Designing a minibinder against a bacterial hydrogenase maturation protease

A tryptophan sits on a strand of this bacterial hydrogenase maturation protease, beside a helix and several nonpolar side chains. That surface is the target of an 88-residue minibinder. Every structure and binding effect here is a computed prediction and may be mistaken.

Target sequence: MAVVGVGQELNGDDAAGVRVARALLKRQRAGSSDAPRPAPFSLLVVEAAHAPENCTGAVRRFAPDLVLVVDAAEMGDPPGTIRWLDWREAAGFDASTHTLSVSMLARYLIAELSCEVGVIGIQVQNTSLGAPVSPPVRRAIGSVCRGLTTLLLGVHAPSTPGEA

Starting binder: MSEKELKKPSKEAKRRINEAPDEVKLEVIEEVEEEFEEELKKVEKEEDDPKVKKLLYMKLIMLKMIKTMLGDGQNIDLKGFIKHVLGF

Predicted complex (target, then binder):
Amino acid sequence: MAVVGVGQELNGDDAAGVRVARALLKRQRAGSSDAPRPAPFSLLVVEAAHAPENCTGAVRRFAPDLVLVVDAAEMGDPPGTIRWLDWREAAGFDASTHTLSVSMLARYLIAELSCEVGVIGIQVQNTSLGAPVSPPVRRAIGSVCRGLTTLLLGVHAPSTPGEA
Amino acid sequence: MSEKELKKPSKEAKRRINEAPDEVKLEVIEEVEEEFEEELKKVEKEEDDPKVKKLLYMKLIMLKMIKTMLGDGQNIDLKGFIKHVLGF
């Protein structure tokens, strides 16, 4: 499984996907000190930011069965709302520069890997240049990261040989 | 299967799951989890494609992720999750 964080760090809440990926990477590092990682599934986490083309090689080499993209979106919801987006429908993403790059990334990865791709959208409040991440989006980032931490713990493996 | 459906939360609550109280959201998610676990058992018994088994298992993990985010009090599109991720 791979988790890909997309967004522009300098544009307030548009950093949401990148912030989720970064926070998840920090948890992954903390869990891998001297102890073996107890995971039945391999997990790749990528801060793709505004340059998803830079991560396609790493994702392809990892060959995940499922890719989760985390992106900031304008969805008409209360700020910090978490929604599963249909990346195949252009109207399923609200207007940002990420909609096209995420759908192209998804199409590319499916063509190369025959993987499944899902998109998690976080409803923005403020995406102005230099704005901080808003409180409701900051809470959503933390919650998505907590939820995704279950992927690091490997809650159930159908049969885990000693090395997985 | 129809008799078991009569014991579930109301069909109206499922249609409006995003507007439901957190209790009802959790009840619906737990019911979906039970249905999904039964489907996974059938797939394991019938020796389906290992890729299909692995993806179904990853979907069960994502159900646990959703339960964690609901526990945080997050506003989540559960109807979209059930439709687009679980395929129901």

The binder lays its third helix across the site, runs a loop along the target strand bearing I82, and brings its fourth helix against target W84. Mutations are always in the binder, and each trial is compared with the template, the best design so far.

Problem. Binder K54 forms a salt bridge with target D65, and Y57, also in the third helix, rests on target F41 and A157. Is the K54Y, Y57Q variant going to bind worse?

Solution. Yes, worse, by prediction. Y54 now meets target F41, and Q57 meets target P40. Giving up a charge pair and the original aromatic contact probably costs more than these return.

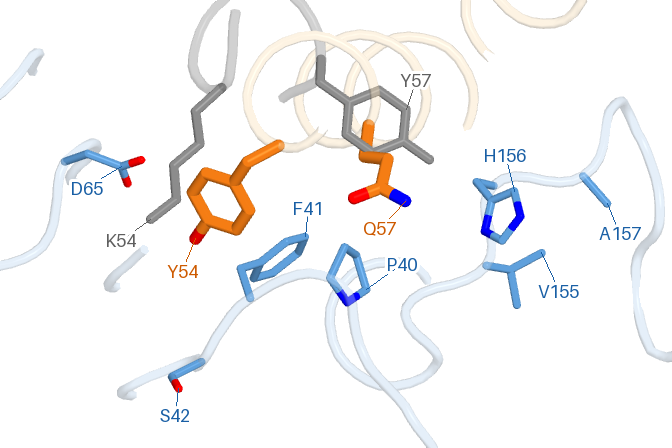
K54Y and Y57Q near target P40, F41 and D65, with old side chains gray, new ones orange and target residues blue. Each close-up shows one of several predicted models, with close polar atoms joined by dashes; the discussion ignores those that don't recur across predictions.

Problem. Binder K64 touches target V155, and M65 lies against G147 and L148 of the target helix. How does the K64R, M65Y variant compare with the template?

Solution. Its predicted affinity falls far short, and no reliable pose emerges. A rigid ring may not fit where flexible methionine lies close to a glycine, though the arginine could also contribute.

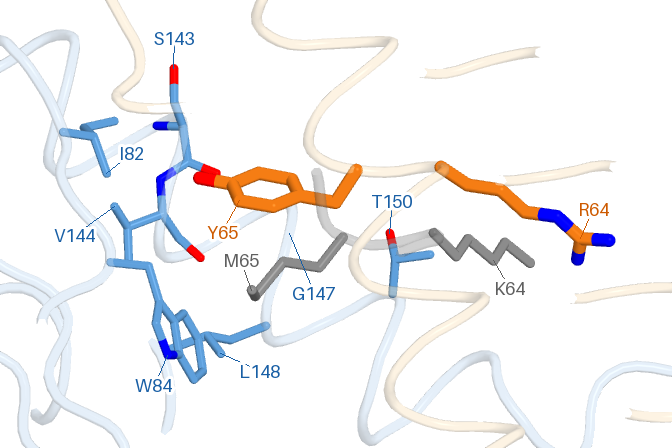
K64R and M65Y near target G147, L148 and T150.

Problem. Binder F81, in the fourth helix, leans on target W84, while K54 pairs with target D65. If we introduce K54H and F81Y, should we expect improvement?

Solution. No, expect a steep decline, with no dependable placement. Histidine is short and mostly uncharged, a poor partner for aspartate, and tyrosine brings a hydroxyl to a nonpolar contact. Either could matter.

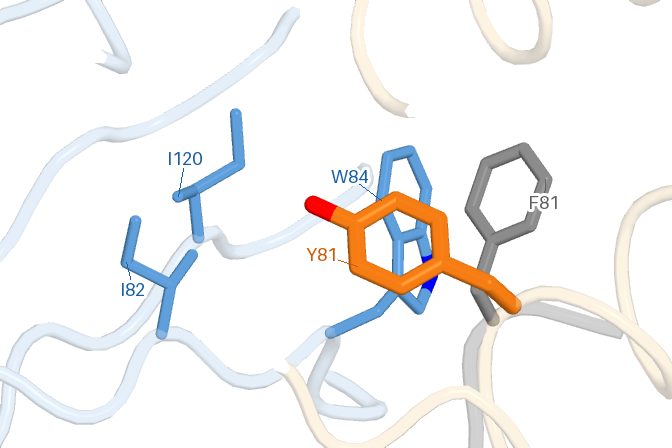
F81Y near target I82, W84 and I120.

Problem. Binder K51 grazes target D65 and S114, and Q74, in the loop, rests on target I82 and S143. Are K51V and Q74Y together enhancing, neutral or detrimental?

Solution. Strongly detrimental, as modelled. The binding geometry becomes uncertain, so we can only suspect that tyrosine crowds the space between the target's strand and helix.

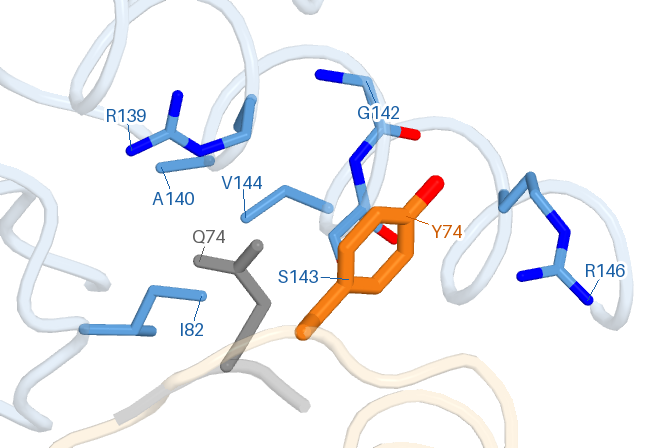
Q74Y, overlaid on the template's pose, near target I82, R139 and S143.

Problem. Binder Y57 contacts target F41 and A157, and F81 contacts target W84. Will Y57F with F81Y bind worse?

Solution. Yes, the prediction is worse. F57 keeps only target F41, Y81 hardly reaches target W84, and several contacts along the third helix rearrange. The fading tryptophan contact is a plausible cause. Since a pose survives, F81Y does not always abolish it.

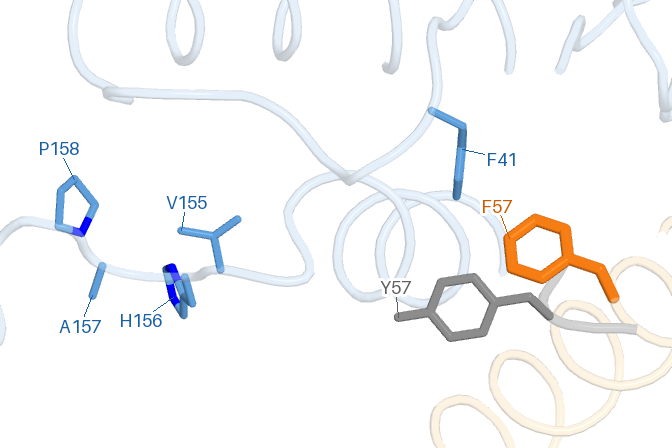
Y57F near target F41, V155 and A157.

Problem. Binder M69 covers S143 and V144 on the target helix, and V85 touches target W84. Where does the M69D, V85I variant stand against the template?

Solution. Far below it in computed affinity, without a trustworthy pose. Burying a carboxylate against valine would be costly, but the extra bulk at binder position 85 may also hurt.

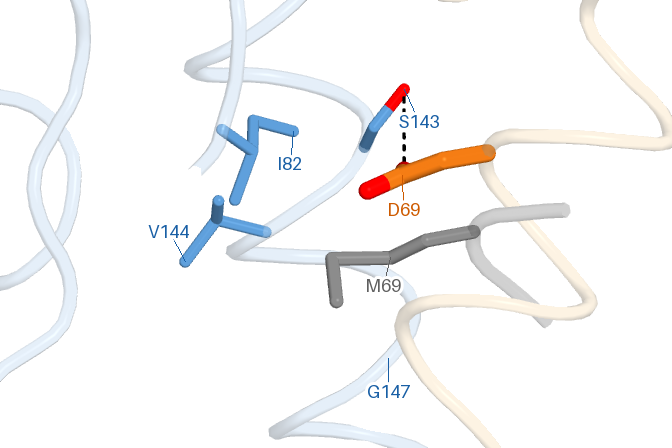
M69D near target I82, S143 and V144.

Problem. Binder E39, in the second helix, makes no lasting contact, and I76, in the loop, sits against target I82. Should E39L and I76V improve the binder?

Solution. Yes, improvement is expected, and this becomes the template. L39 stays off the interface and V76 only brushes target I82. Elsewhere, binder F81 gains target I120, F88 gains target E116 and K64 gains target L151, while M58 loses target M1 and F41. A smaller loop residue may let the fourth helix settle closer, or leucine may stabilize the binder itself.

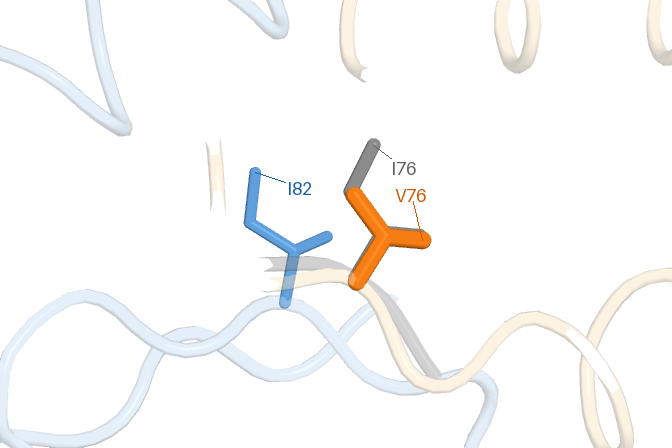
I76V beside target I82.

Problem. Binder V76 brushes target I82, and F81 now nestles among target I82, R83, W84 and I120. How would you classify V76F with F81I?

Solution. Severely detrimental in the prediction, which finds no convincing pose. Phenylalanine may overfill the loop position, and branched isoleucine probably cannot cover what the flat ring covers.

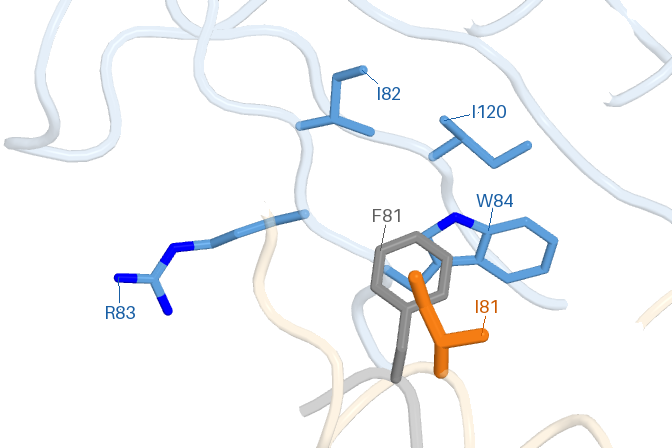
F81I near target I82, R83, W84 and I120.

Problem. Binder L55, in the third helix, has no steady partner, and the terminal F88 lies on target E116. Is the L55R, F88L variant going to bind worse?

Solution. No, it is predicted to bind better, and both mutations join the template. R55 forms a salt bridge with target E116, and L88 touches target L66 as well as E116. Binder Y57, L60 and K64 gain target V155, with K64 leaving target L151. The charge pair and the leucine's fit may both help.

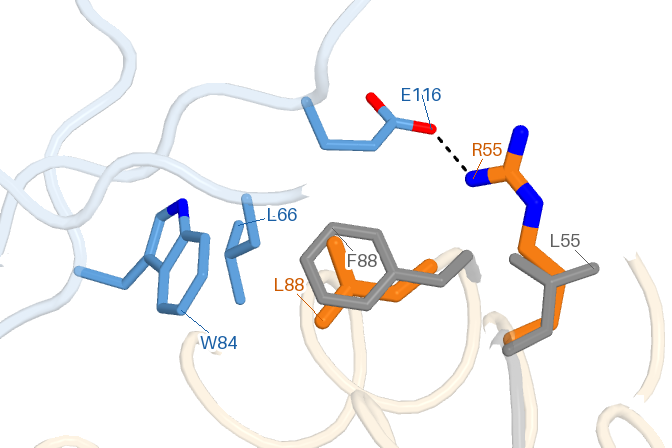
L55R and F88L near target L66, W84 and E116.

Problem. Binder I61, midway along the third helix, contacts target L151 and V155, while V76 skims target I82. How does I61R with V76T compare with the template?

Solution. It falls well short, by a large predicted margin. R61 keeps only target L151, binder L60 also loses target V155, and T76 still skims target I82. Binder Q74 gains a hydrogen bond to the backbone of target G80. Thinner packing around target V155 may contribute, as may a polar threonine in the loop.

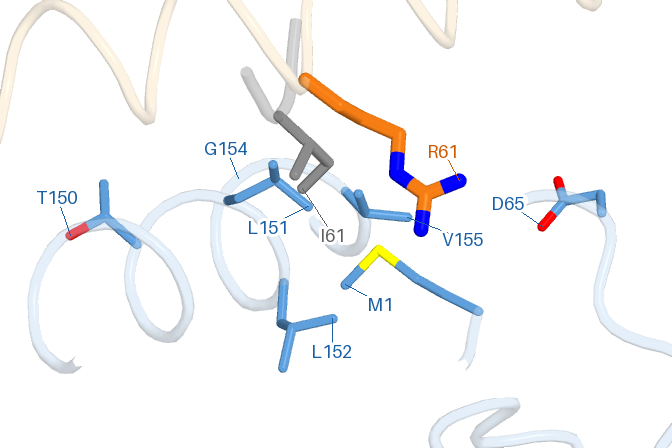
I61R near target L151, G154 and V155.

Problem. Binder L60 touches target V155, and binder H84 lies against target W84. Should we expect L60K and H84N to help?

Solution. No, expect a large decline. K60 has no steady contact, and binder K64 loses target T150 and V155. N84 hydrogen-bonds to the backbone of target W84, which apparently cannot repay the lost packing.

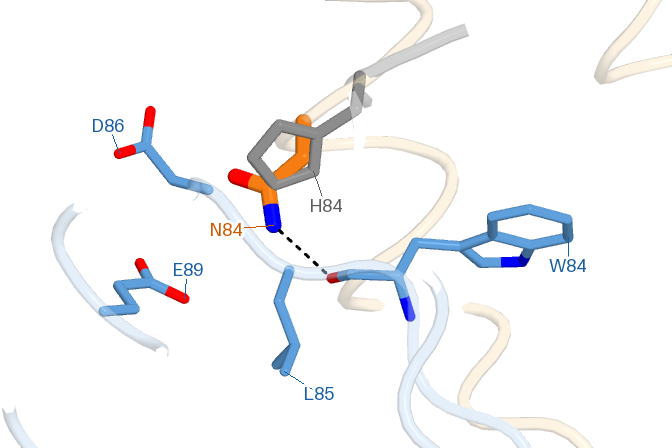
H84N near target W84, L85 and D86.

Problem. Binder I61 rests on target L151 and V155, and V85 on target W84. Is I61E with V85I enhancing, neutral or detrimental?

Solution. Highly detrimental, as computed. E61 touches target L151 and G154, and I85 loses its hold on the tryptophan. Binder Y57 and L60 leave target V155, and M62 leaves target L68. Both nonpolar patches seem to loosen.

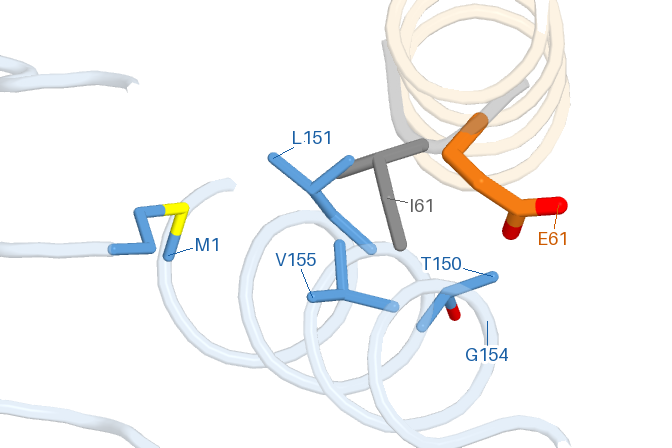
I61E near target L151, G154 and V155.

Problem. Binder I61 has those same partners, and M69 spans target I82, S143 and V144. Will I61E with M69I bind worse?

Solution. No, about equally in the model, so the template stays. E61 contacts target M1 and L151, I69 keeps only target V144, and binder M62 gains target L66 while M65 loses target I120. Glutamate at 61 can thus be accommodated, which casts suspicion on V85I in the previous trial, unless M69I compensates here.

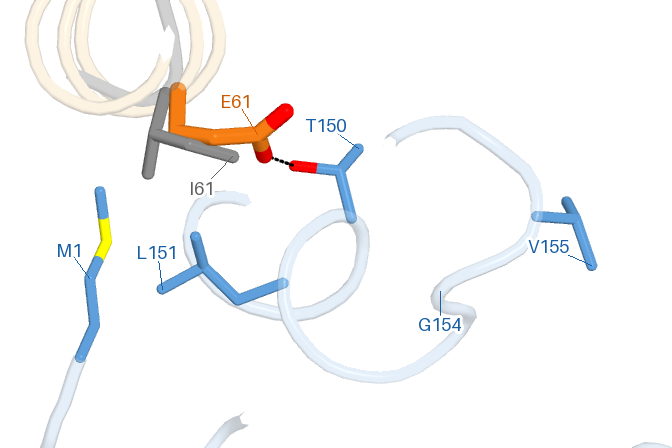
I61E near target M1, L151 and V155.

Problem. Binder K45, in the second helix, has no stable contact, while I61 meets target L151 and V155. How does K45E with I61E compare with the template?

Solution. Its predicted affinity falls short. E45 remains away from the target, and E61 touches target F41 and L151. Binder Y57 and L60 lose target V155, and K64 loses target T150. The two I61E variants that decline both shed these V155 contacts, suggesting that the surrounding packing matters more than the charge alone.

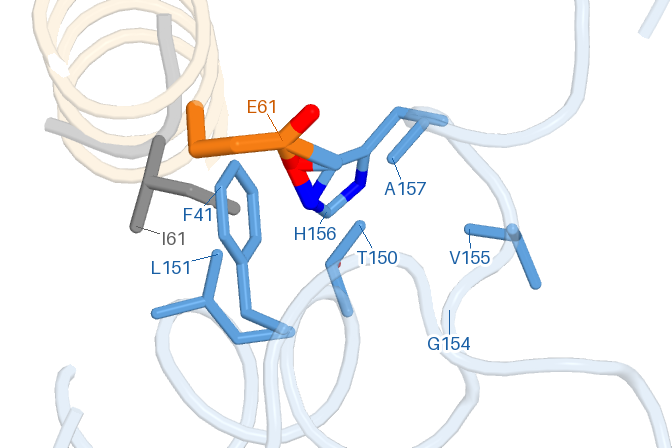
I61E near target F41, L151 and V155.

Problem. Binder Q74 lies on target I82 and S143, and F81 on target I82, R83, W84 and I120. Should Q74D and F81S bring improvement?

Solution. No, a sharp decline is expected. D74 has no lasting partner, and S81 retains only target W84. The binder shifts, with Y57 leaving target F41 and M58 reaching target E116 and V117. Both new side chains are probably too short to hold the original pose.

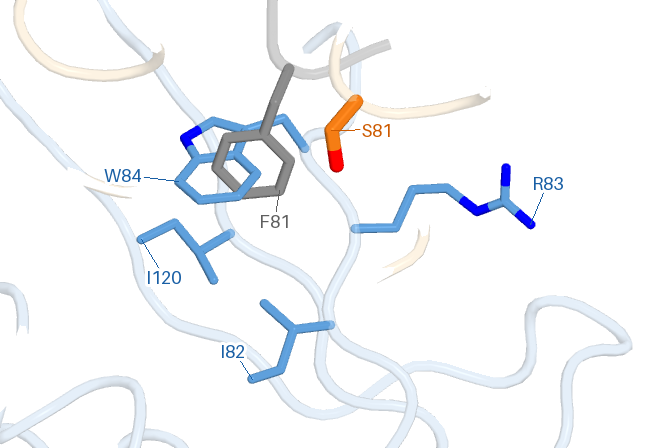
F81S near target I82, R83, W84 and I120.

Problem. Binder M58, in the third helix, contacts target M1 and L66, and Q74 contacts target I82 and S143. How would you classify M58L with Q74E?

Solution. Detrimental, by prediction. L58 scarcely reaches either partner, while E74 keeps both of its own and adds target R139 without a salt bridge. Leucine's shorter reach is a likely cause, though the new charge is not cleared.

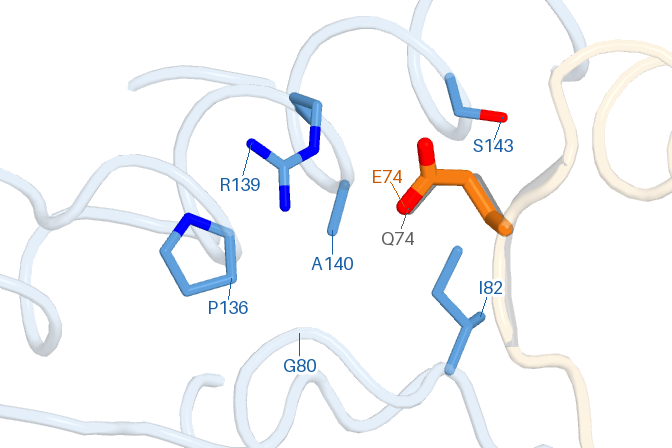
Q74E near target I82, R139 and S143.

The best design carries E39L, L55R, I76V and F88L. It is predicted to bind far better than the starting design, with a confidently modelled interface.

Final binder: MSEKELKKPSKEAKRRINEAPDEVKLEVIEEVEEEFEELLKKVEKEEDDPKVKKRLYMKLIMLKMIKTMLGDGQNVDLKGFIKHVLGL

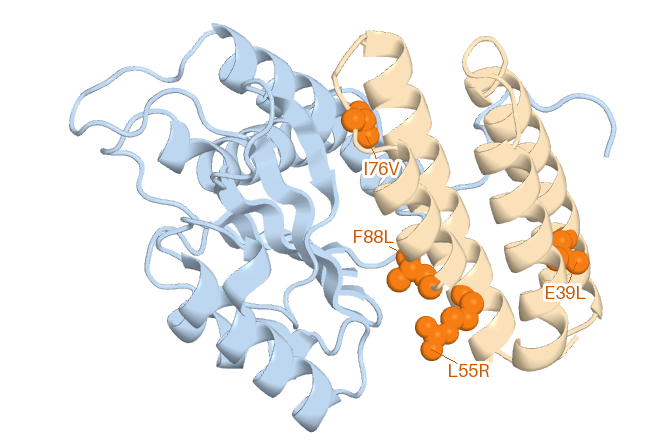
The final complex, with the target pale blue, the binder pale orange and the side chains that differ from the start as orange spheres.

What does this target want? The predictions favor a nonpolar core, with flexible methionines at binder positions 58, 62, 65 and 69 covering the target's strands and helix, although isoleucine at 69 is tolerated alongside I61E. Binder Y57, L60, I61 and K64 gather around target V155. Phenylalanine at binder position 81, supported by H84 and V85, suits target W84, and a leucine at 88 reaches target L66.

Around that core, they favor complementary charges: binder K54 with target D65, R55 with target E116, D72 with target R146, and D77 with target R83. The binder's loop keeps glutamine at 74 and a small valine at 76, while N75 and D77 form backbone hydrogen bonds with target I82.

The predictions disfavor variants that replace binder K54, Q74 or F81, put rings at 65 or 76, place aspartate at 69, enlarge V85 or loosen the packing on target V155. Because every trial pairs two mutations, these preferences remain inferences about individual positions.